# Antibody substitutions against a DUF6966 domain-containing protein

The target was a DUF6966 domain-containing protein from Pseudomonadota.

Target sequence: MGPKTAELIDVLEELAILLESDGDNHWSRWMRKAKTLLQASDYSGITYLRSAYGGMGSFNDLVLGQSSEGGVFFWKPGYKELNDRLDGLRNKAAQLGAQIQRSQAE

Starting antibody Fv, numbered sequentially along each chain: VH: EVQLVESGGGLVQPGGSLRLSCAASGFGFSFHMMSWVRQAPGKGPEWVANIDKSGSETHYVDSVKGRFTISRDNAKNSLYLQMNSLRAEDTAVYYCARGHYGTLQFAYWGQGTLVTVSS VL: DIQMTQSPSSLSASVGDRVTVTCRASEFVSYLLNWYQQKPGKAPKVLIYAADLLESGVPSRFSGSGSGTDFTLTISSLQPEDFATYYCQQDYSDPLTFGQGTKLEIK

Predicted structure:
């Protein structure tokens, strides 16, 4: 297992925990599936992970800290910090995924 | 609780026009891309169009390009589909749909509105 | 466009049966295959996403498998409420496309 893959596995774990902390089970399970594939040295996990970042309606559009009560939208306390951390982890995972895929094509 | 309610369906002659509306509530509408999906009688669903959260980027299935326009009004929590130059093959139930945040796994659907194109 | 072909078109089964439905993509779609259930007069309901991830609130008797081009939906012990039409859908490539459906009827 290369150092970039090991780093990506750690980033995906951190990202999944963050997503779960805001109740996003959909994307957290996506990230954990990608992590599991990579832990088994199944590099189809890279194609799978990167499919989250393409096009309209992708993982890049996710904003955490949203809530509603009686049909009225509001932000959870601390949502700015939550989204700053999301942006960092999301971008790092995308960068590592692109780097790994590029090295495998070479 | 996420709610999507379509309206504006009806009977129209070929070459005619209709405007569908979808009223959204229970979520931050302006933070989600939205889609229209249709289903002809006895057929599987067909994705028709989607629109990003700001309304600036739109995509269409080839069979409706140039005839249909997806739009949204985030101040009114509303999604629209303007349908022009209607054809018999456009006959379907039209659903307003939303995935989980940033996805195309349509977890939320309205009840649908029927569009019948017949002479 | 990626064509999604389901098999069988319809089947009859009894409560308690194990049923399987297959879906074949005309091109590689990785794990990006979703399964929906649709009852008469209602909108489709997502059951499974990413080939094998169970949507929240969906009973564990539903499972999915496969990757690439060949996918399977399995109901391990059929219940009366599972009488419906099932659709697969890929979201790997634009335009996203659905299969033609598999109608599950109670014997």
């Amino acid at each position: 297992m290369g150092p970039k893959t090991a780093e990506l596995i750690d980033v995906l774990e951190e990202l999944a925990i963050l997503l779960e902390s805001d109740g996003d089970n959909h994307w957290s399970r996506w990230m954990r599936k990608a992590k599991t594939l990579l832990q088994a040295s199944d590099y189809s996990g890279i194609t799978y992970l990167r499919s989250a970042y393409g096009g309209m309606g992708s993982f890049n559009d996710l904003v955490l800290g949203q809530s509603s009560e009686g049909g009225v939208f509001f932000w959870k306390p601390g949502y700015k910090e939550l989204n700053d951390r999301l942006d960092g982890l999301r971008n790092k995972a995308a960068q590592l995924g692109a780097q790994i895929q590029r090295s495998q094509a070479e | 609780e996420v709610q999507l309610v379509e309206s504006g369906g009806g009977l129209v002659q070929p070459g005619g026009s209709l405007r569908l509306s979808c009223a959204a509530s229970g979520f931050g509408f302006s933070f989600h891309m939205m889609s229209w999906v249709r289903q002809a009688p006895g057929k599987g669903p067909e994705w028709v169009a989607n629109i990003d959260k700001s309304g600036s980027e739109t995509h269409y299935v080839d069979s409706v390009k140039g005839r249909f326009t997806i739009s949204r009004d985030n101040a009114k929590n509303s999604l629209y589909l303007q349908m022009n130059s209607l054809r018999a093959e456009d006959t379907a139930v039209y659903y307003c749909a939303r995935g989980h945040y940033g996805t195309l796994q349509f977890a939320y659907w309205g009840q649908g509105t029927l569009v019948t194109v017949s002479s | 466009d990626i064509q999604m072909t389901q098999s069988p078109s319809s089947l009859s089964a009894s409560v308690g049966d194990r049923v399987t439905v297959t879906c074949r993509a005309s091109e590689f779609v990785s794990y990006l295959l979703n399964w929906y259930q649709q009852k008469p007069g209602k909108a489709p309901k997502v059951l499974i996403y990413a080939a094998d991830l169970l949507e929240s609130g969906v009973p564990s008797r539903f499972s999915g498998s496969g990757s690439g081009t060949d996918f399977t939906l399995t109901i391990s012990s059929l219940q009366p409420e599972d009488f419906a039409t099932y659709y697969c859908q890929q979201d790997y490539s634009d335009p996203l496309t659905f299969g033609q459906g598999t109608k599950l009827e109670i014997k």

Every structure and binding effect described here was a computed estimate, and none was measured.

## CDR-H1 and the light-chain leucines

The first mutant, H:F31S, scored far below the starting design, which served as the reference. (H: and L: mark the antibody's heavy and light chains, and residues without a prefix belong to the target.) The phenylalanine had rested against Q66, F73 and W75, and with serine the antibody could not be placed reliably. A small polar side chain probably could not cover this largely aromatic patch.

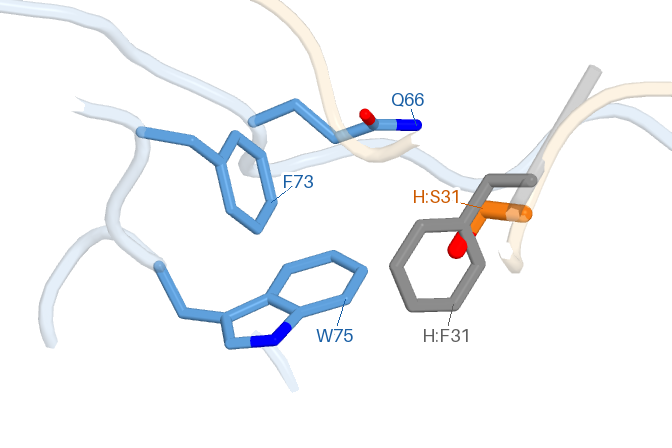
H:F31S beside target Q66, F73 and W75, with the old side chain in gray, the new one in orange and target residues in blue. Here and below, any dashes link polar atoms that lie close in one sampled model; a bond that most other predictions lack is treated as absent in the text.

With L:L32F, computed binding went down sharply. The CDR-L1 leucine had nestled among W30, Y48 and S51, whereas the mutant had no dependable binding position. Phenylalanine is also hydrophobic, so its larger, flatter shape was the likely problem.

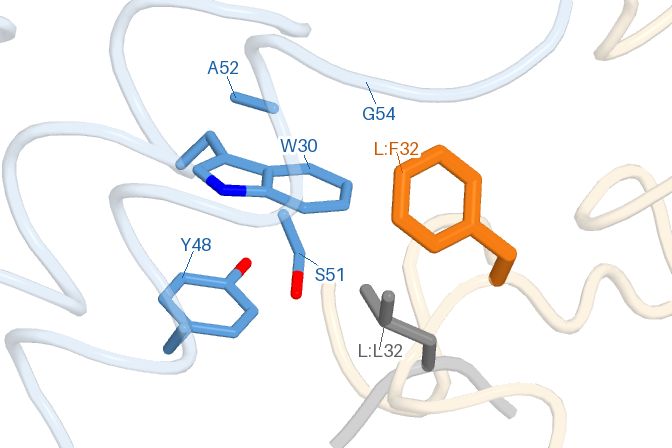
L:L32F near target W30, Y48 and S51.

A smaller residue at that position, L:L32S, was also predicted to be very harmful. Again no trustworthy complex emerged. Serine presumably left the space between W30 and Y48 unfilled, suggesting that the site needed a nonpolar group of about leucine's size.

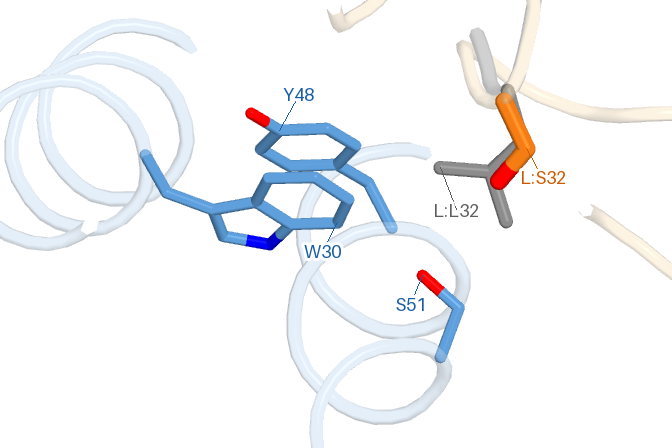
L:L32S laid onto the earlier design's pose, with target W30, Y48 and S51.

In CDR-L2, L:L53S greatly reduced predicted binding. The leucine had lain against R29 and K33, and without it the antibody's placement became uncertain. Arginine and lysine carry their charges on long hydrocarbon stems, which leucine probably covered better than serine could.

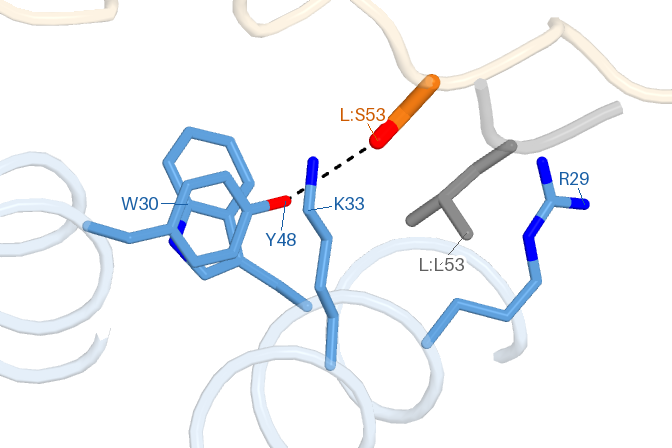
L:L53S with target R29, W30, K33 and Y48.

L:L32Y scored far below the reference. Leucine's contacts with W30, Y48 and S51 gave way to another unreliable model. With two aromatic residues and a small polar one all faring badly, a close fit to leucine's shape seemed the simplest explanation.

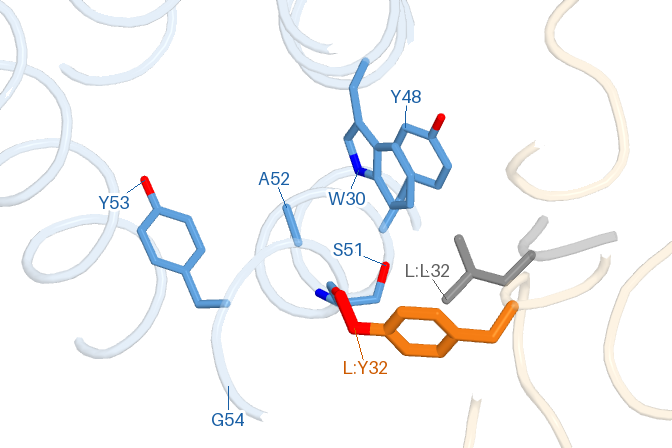
L:L32Y near target W30, Y48 and S51.

## Around target H26 and the M56 loop

Predicted binding improved with H:T103S, and this mutant became the reference. The CDR-H3 threonine had touched H26 and W27 while its backbone formed a hydrogen bond with that of G57. Serine kept the bond and the H26 contact but no longer met W27. Removing a methyl group may have eased the loop's fit, although the contacts alone did not explain the gain.

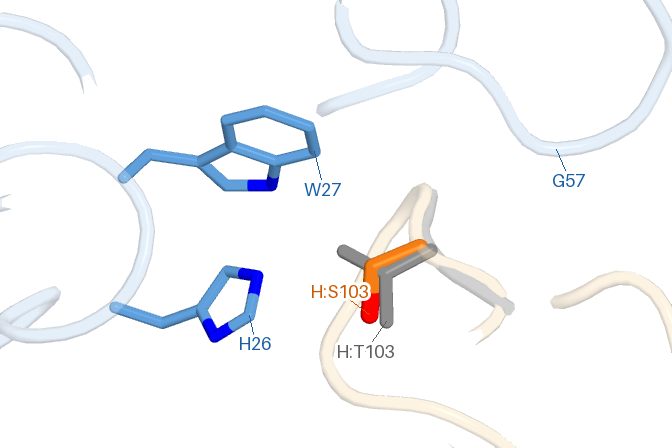
H:T103S with target H26, W27 and G57.

L:Y49V, made on this new reference, was predicted to be very harmful. The framework tyrosine had leaned on H26 and formed a hydrogen bond to its backbone. Valine made no lasting contact with the target, and neighboring L:A50 lost its contact with W30. Valine lacks both the hydroxyl and the reach of tyrosine, which probably accounted for the drop.

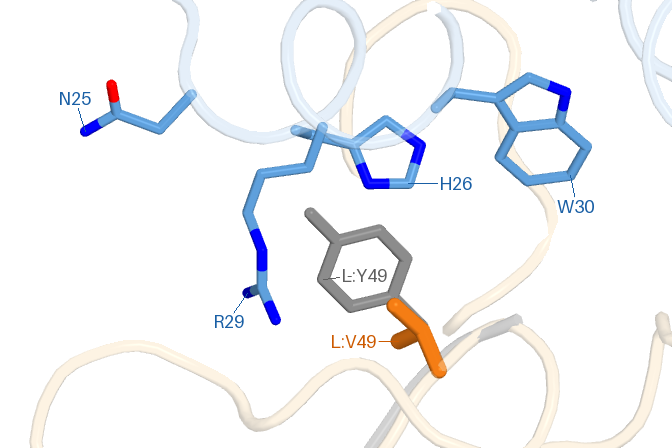
L:Y49V with target N25, H26, R29 and W30.

Computed binding went down with H:I51D. The isoleucine had only grazed M56, and aspartate made no consistent target contact. Elsewhere, H:D52 and H:E57 separated from M56 and H:S103 lost its backbone bond to G57, while H:L104 and L:D94 picked up M56 and L:L53 reached W30. Isoleucine at this position usually faces into the antibody, so a charge there may have disturbed CDR-H2.

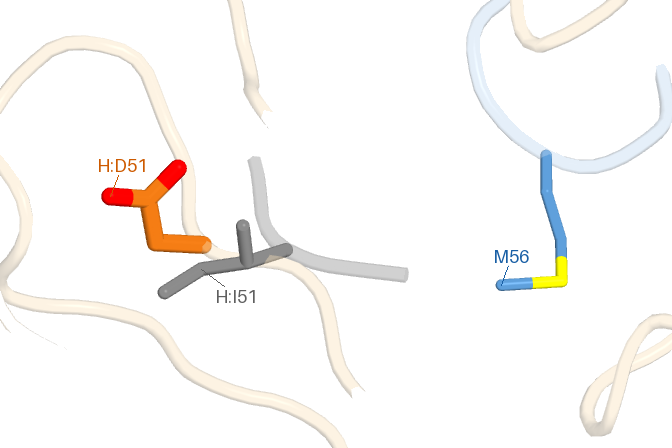
H:I51D near target M56.

H:L104N scored above the reference and replaced it, so all later mutants carried H:T103S+H:L104N. The leucine had made no persistent target contact, whereas asparagine brushed M56 and G57. Meanwhile, H:F31 lost its contact with F73 and H:Y101 its contact with D61. A polar amide may have suited the backbone of the glycine-rich target loop, but such faint new contacts left the cause uncertain.

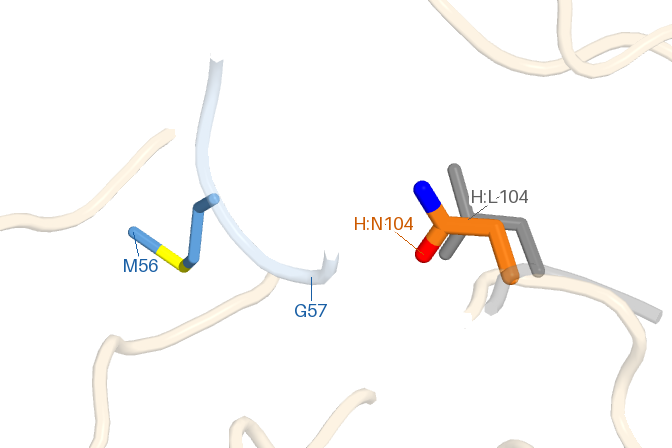
H:L104N beside target M56 and G57.

## The heavy chain near target D61

H:K53R left predicted binding essentially unchanged and was not kept. Lysine had skimmed D61, and arginine skimmed both D61 and V63. Neither formed a salt bridge with the aspartate, so exchanging one long, positive side chain for another probably mattered little at this edge of the interface.

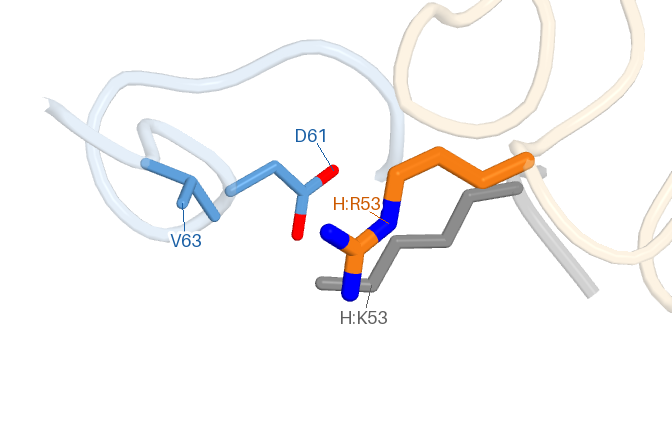
H:K53R near target D61 and V63.

H:M33T was predicted to be harmless but no help, and the reference stood. Like methionine, threonine sat against M56 and G57, and it added hydrogen bonds to D61 and the G57 backbone. A new hydrogen bond usually replaces one to water, and any remaining benefit may have been offset by the smaller nonpolar surface.

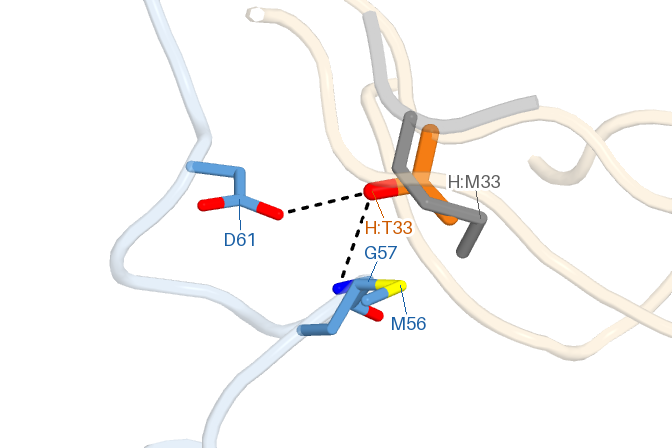
H:M33T with target M56, G57 and D61.

## The light chain against target K33 and Y48

Predicted binding was reduced by L:Y31P. Tyrosine had stretched across K33, L37 and Y48, whereas proline met only Y48 and S51. The backbone bond from L:A50 to K33 disappeared, as did the contacts of L:F28 with T47 and L:L32 with S51. A new backbone bond between H:G26 and G71 and a contact between L:L53 and W30 did not compensate. Proline probably covered too little of the patch and may also have reshaped CDR-L1.

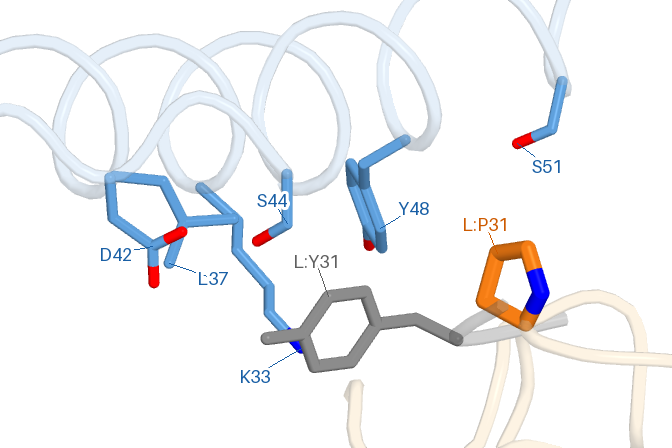
L:Y31P with target K33, L37, Y48 and S51.

For L:A50R, computed binding fell steeply. Alanine had been tucked against W30 and Y48, with its backbone hydrogen-bonded to K33, and the arginine mutant could not be positioned with confidence. A space suited to a methyl group likely had no room for a long side chain, particularly a positive one so close to K33.

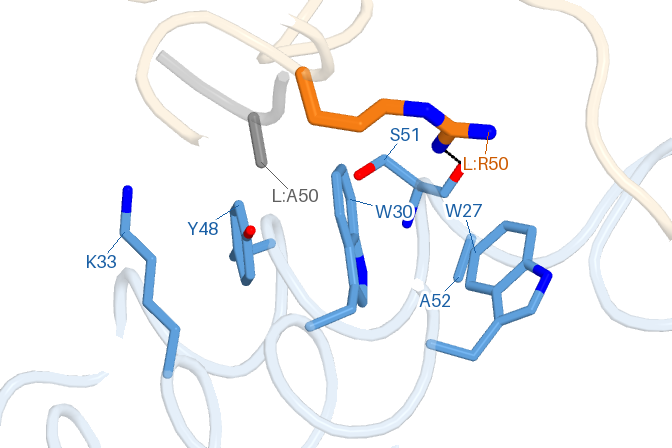
L:A50R near target W30, K33 and Y48.

L:S30Y scored below the reference. Serine had made glancing contact with T47 and Y48. Tyrosine settled more fully against T47, but L:F28 lost its own contact with that residue. The new ring seemed to displace an existing partner, a reminder that a larger side chain need not enlarge the interface.

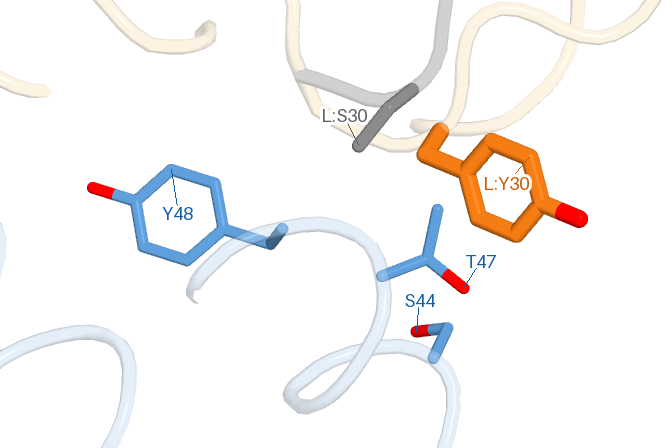
L:S30Y with target S44, T47 and Y48.

The chemically conservative L:L53M cut predicted binding severely. Methionine retained leucine's contact with R29 but not with K33, and L:Y49 lost both its bond to the H26 backbone and its contact with W30. Taken with the serine mutant, this suggested that leucine's branched shape mattered, perhaps because it both covered K33 and braced the nearby tyrosine.

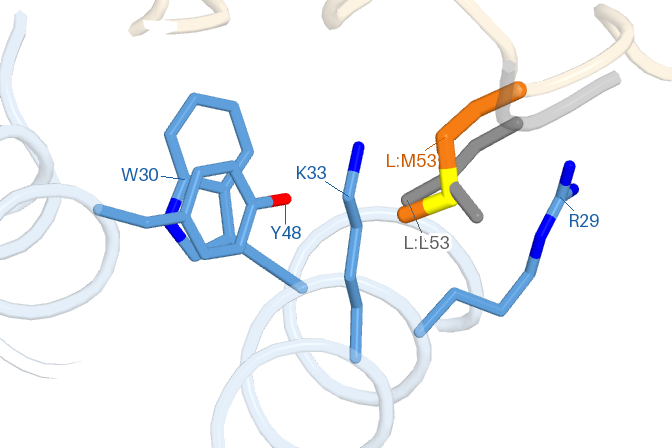
L:L53M with target R29, W30, K33 and Y48.

## Side chains facing target M56, K33 and H26

H:H59R scored about level with the reference and was not carried forward. Histidine had only lightly touched M56, while arginine lay more firmly against it. H:F31 regained F73 and H:Y101 reached V63, but H:G102 lost its backbone bond to S58. These gains and losses may simply have canceled.

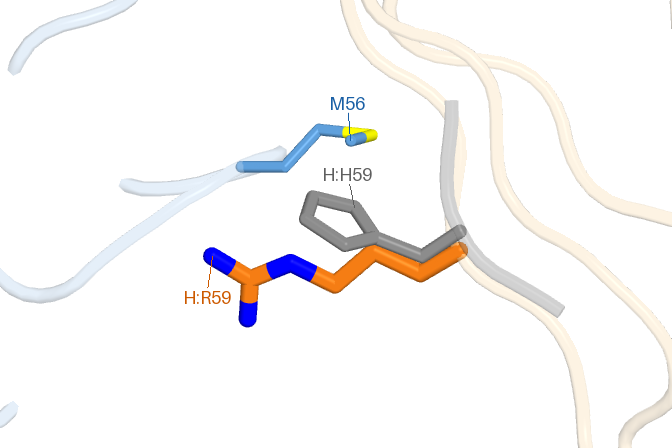
H:H59R beside target M56.

L:Y31Q was predicted to be harmful. Glutamine stayed against Y48 and formed a hydrogen bond to K33, but gave up tyrosine's packing against K33 and L37. Proline had lost the same packing, so the broad surface of the ring was probably worth more here than an added polar bond.

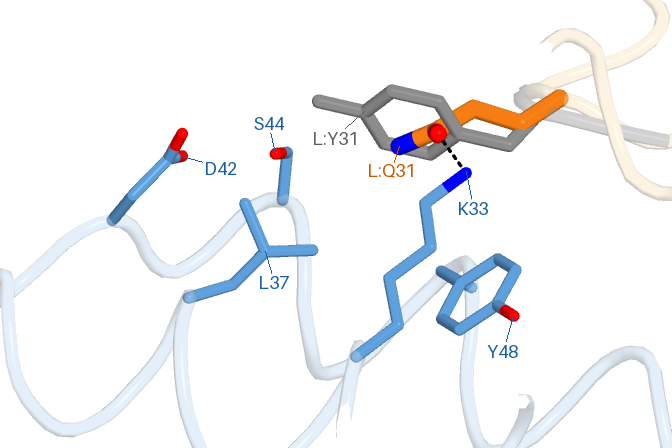
L:Y31Q with target K33, L37 and Y48.

With L:Y49D, computed binding went far down. In the reference, tyrosine bonded to the H26 backbone and rested against both H26 and W30. Aspartate formed a hydrogen bond to H26 itself but provided none of that packing. H:Q105 also stopped packing against H26, L:F28 left T47, and L:L53 left K33. Since neither valine nor aspartate could stand in, the site appeared to need the ring and its far-reaching hydroxyl together.

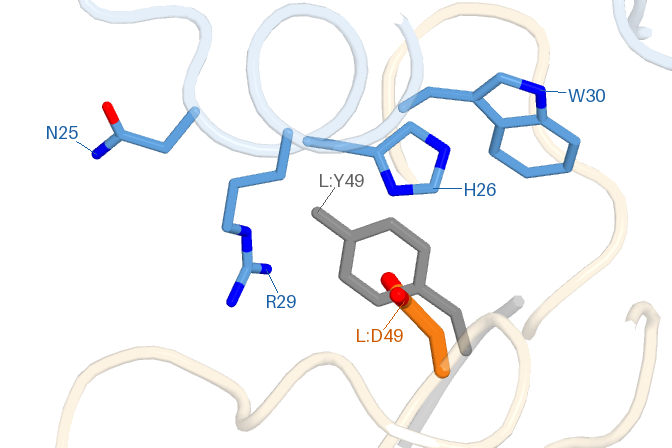
L:Y49D with target N25, H26, R29 and W30.

## What the target wants from a binder

The best design overall was H:T103S+H:L104N, which scored far above the starting antibody and had a confidently predicted interface.

Its sequence: VH: EVQLVESGGGLVQPGGSLRLSCAASGFGFSFHMMSWVRQAPGKGPEWVANIDKSGSETHYVDSVKGRFTISRDNAKNSLYLQMNSLRAEDTAVYYCARGHYGSNQFAYWGQGTLVTVSS VL: DIQMTQSPSSLSASVGDRVTVTCRASEFVSYLLNWYQQKPGKAPKVLIYAADLLESGVPSRFSGSGSGTDFTLTISSLQPEDFATYYCQQDYSDPLTFGQGTKLEIK

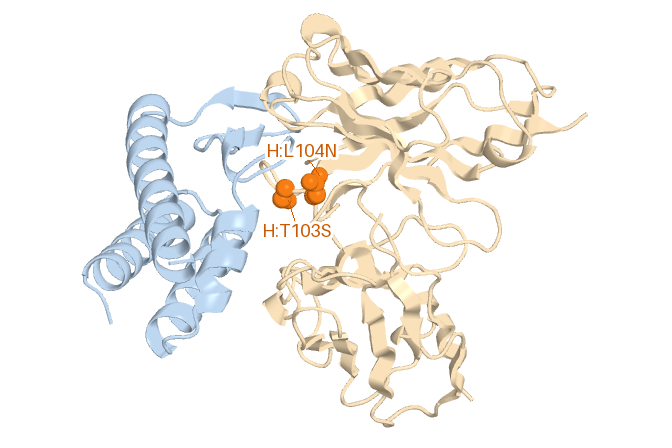
The final complex, with the target in pale blue, the antibody in pale orange and the side chains that differ from the start as orange spheres.

The predictions favored a closely fitted light chain over the helical surface formed by H26, R29, W30, K33 and Y48. That meant tyrosine at L:49 for H26 and W30, tyrosine at L:31 to span K33, L37 and Y48, leucines at L:32 and L:53, and a small residue at L:50. In the final model, L:D52 also formed a salt bridge with K33. On the heavy chain, the predictions favored phenylalanine over serine at H:31, facing W75.

The modelled gains came from small, polar residues in CDR-H3, namely serine at H:103 and asparagine at H:104. In the final complex, H:S103 lay against W27, although its earlier contact with H26 and bond to G57 were no longer evident. The loop also held W27 and S58 through backbone hydrogen bonds and H26 through H:H100 and H:Q105. Nearby, H:33, H:53 and H:59 each tolerated the one alternative tried, without predicted benefit.

The predictions argued against shrinking the aromatic contacts, changing the shape of either light-chain leucine, adding bulk at L:30 or L:50, and placing a charge at H:51. They also gave no reason to trade well-fitted packing for an extra hydrogen bond.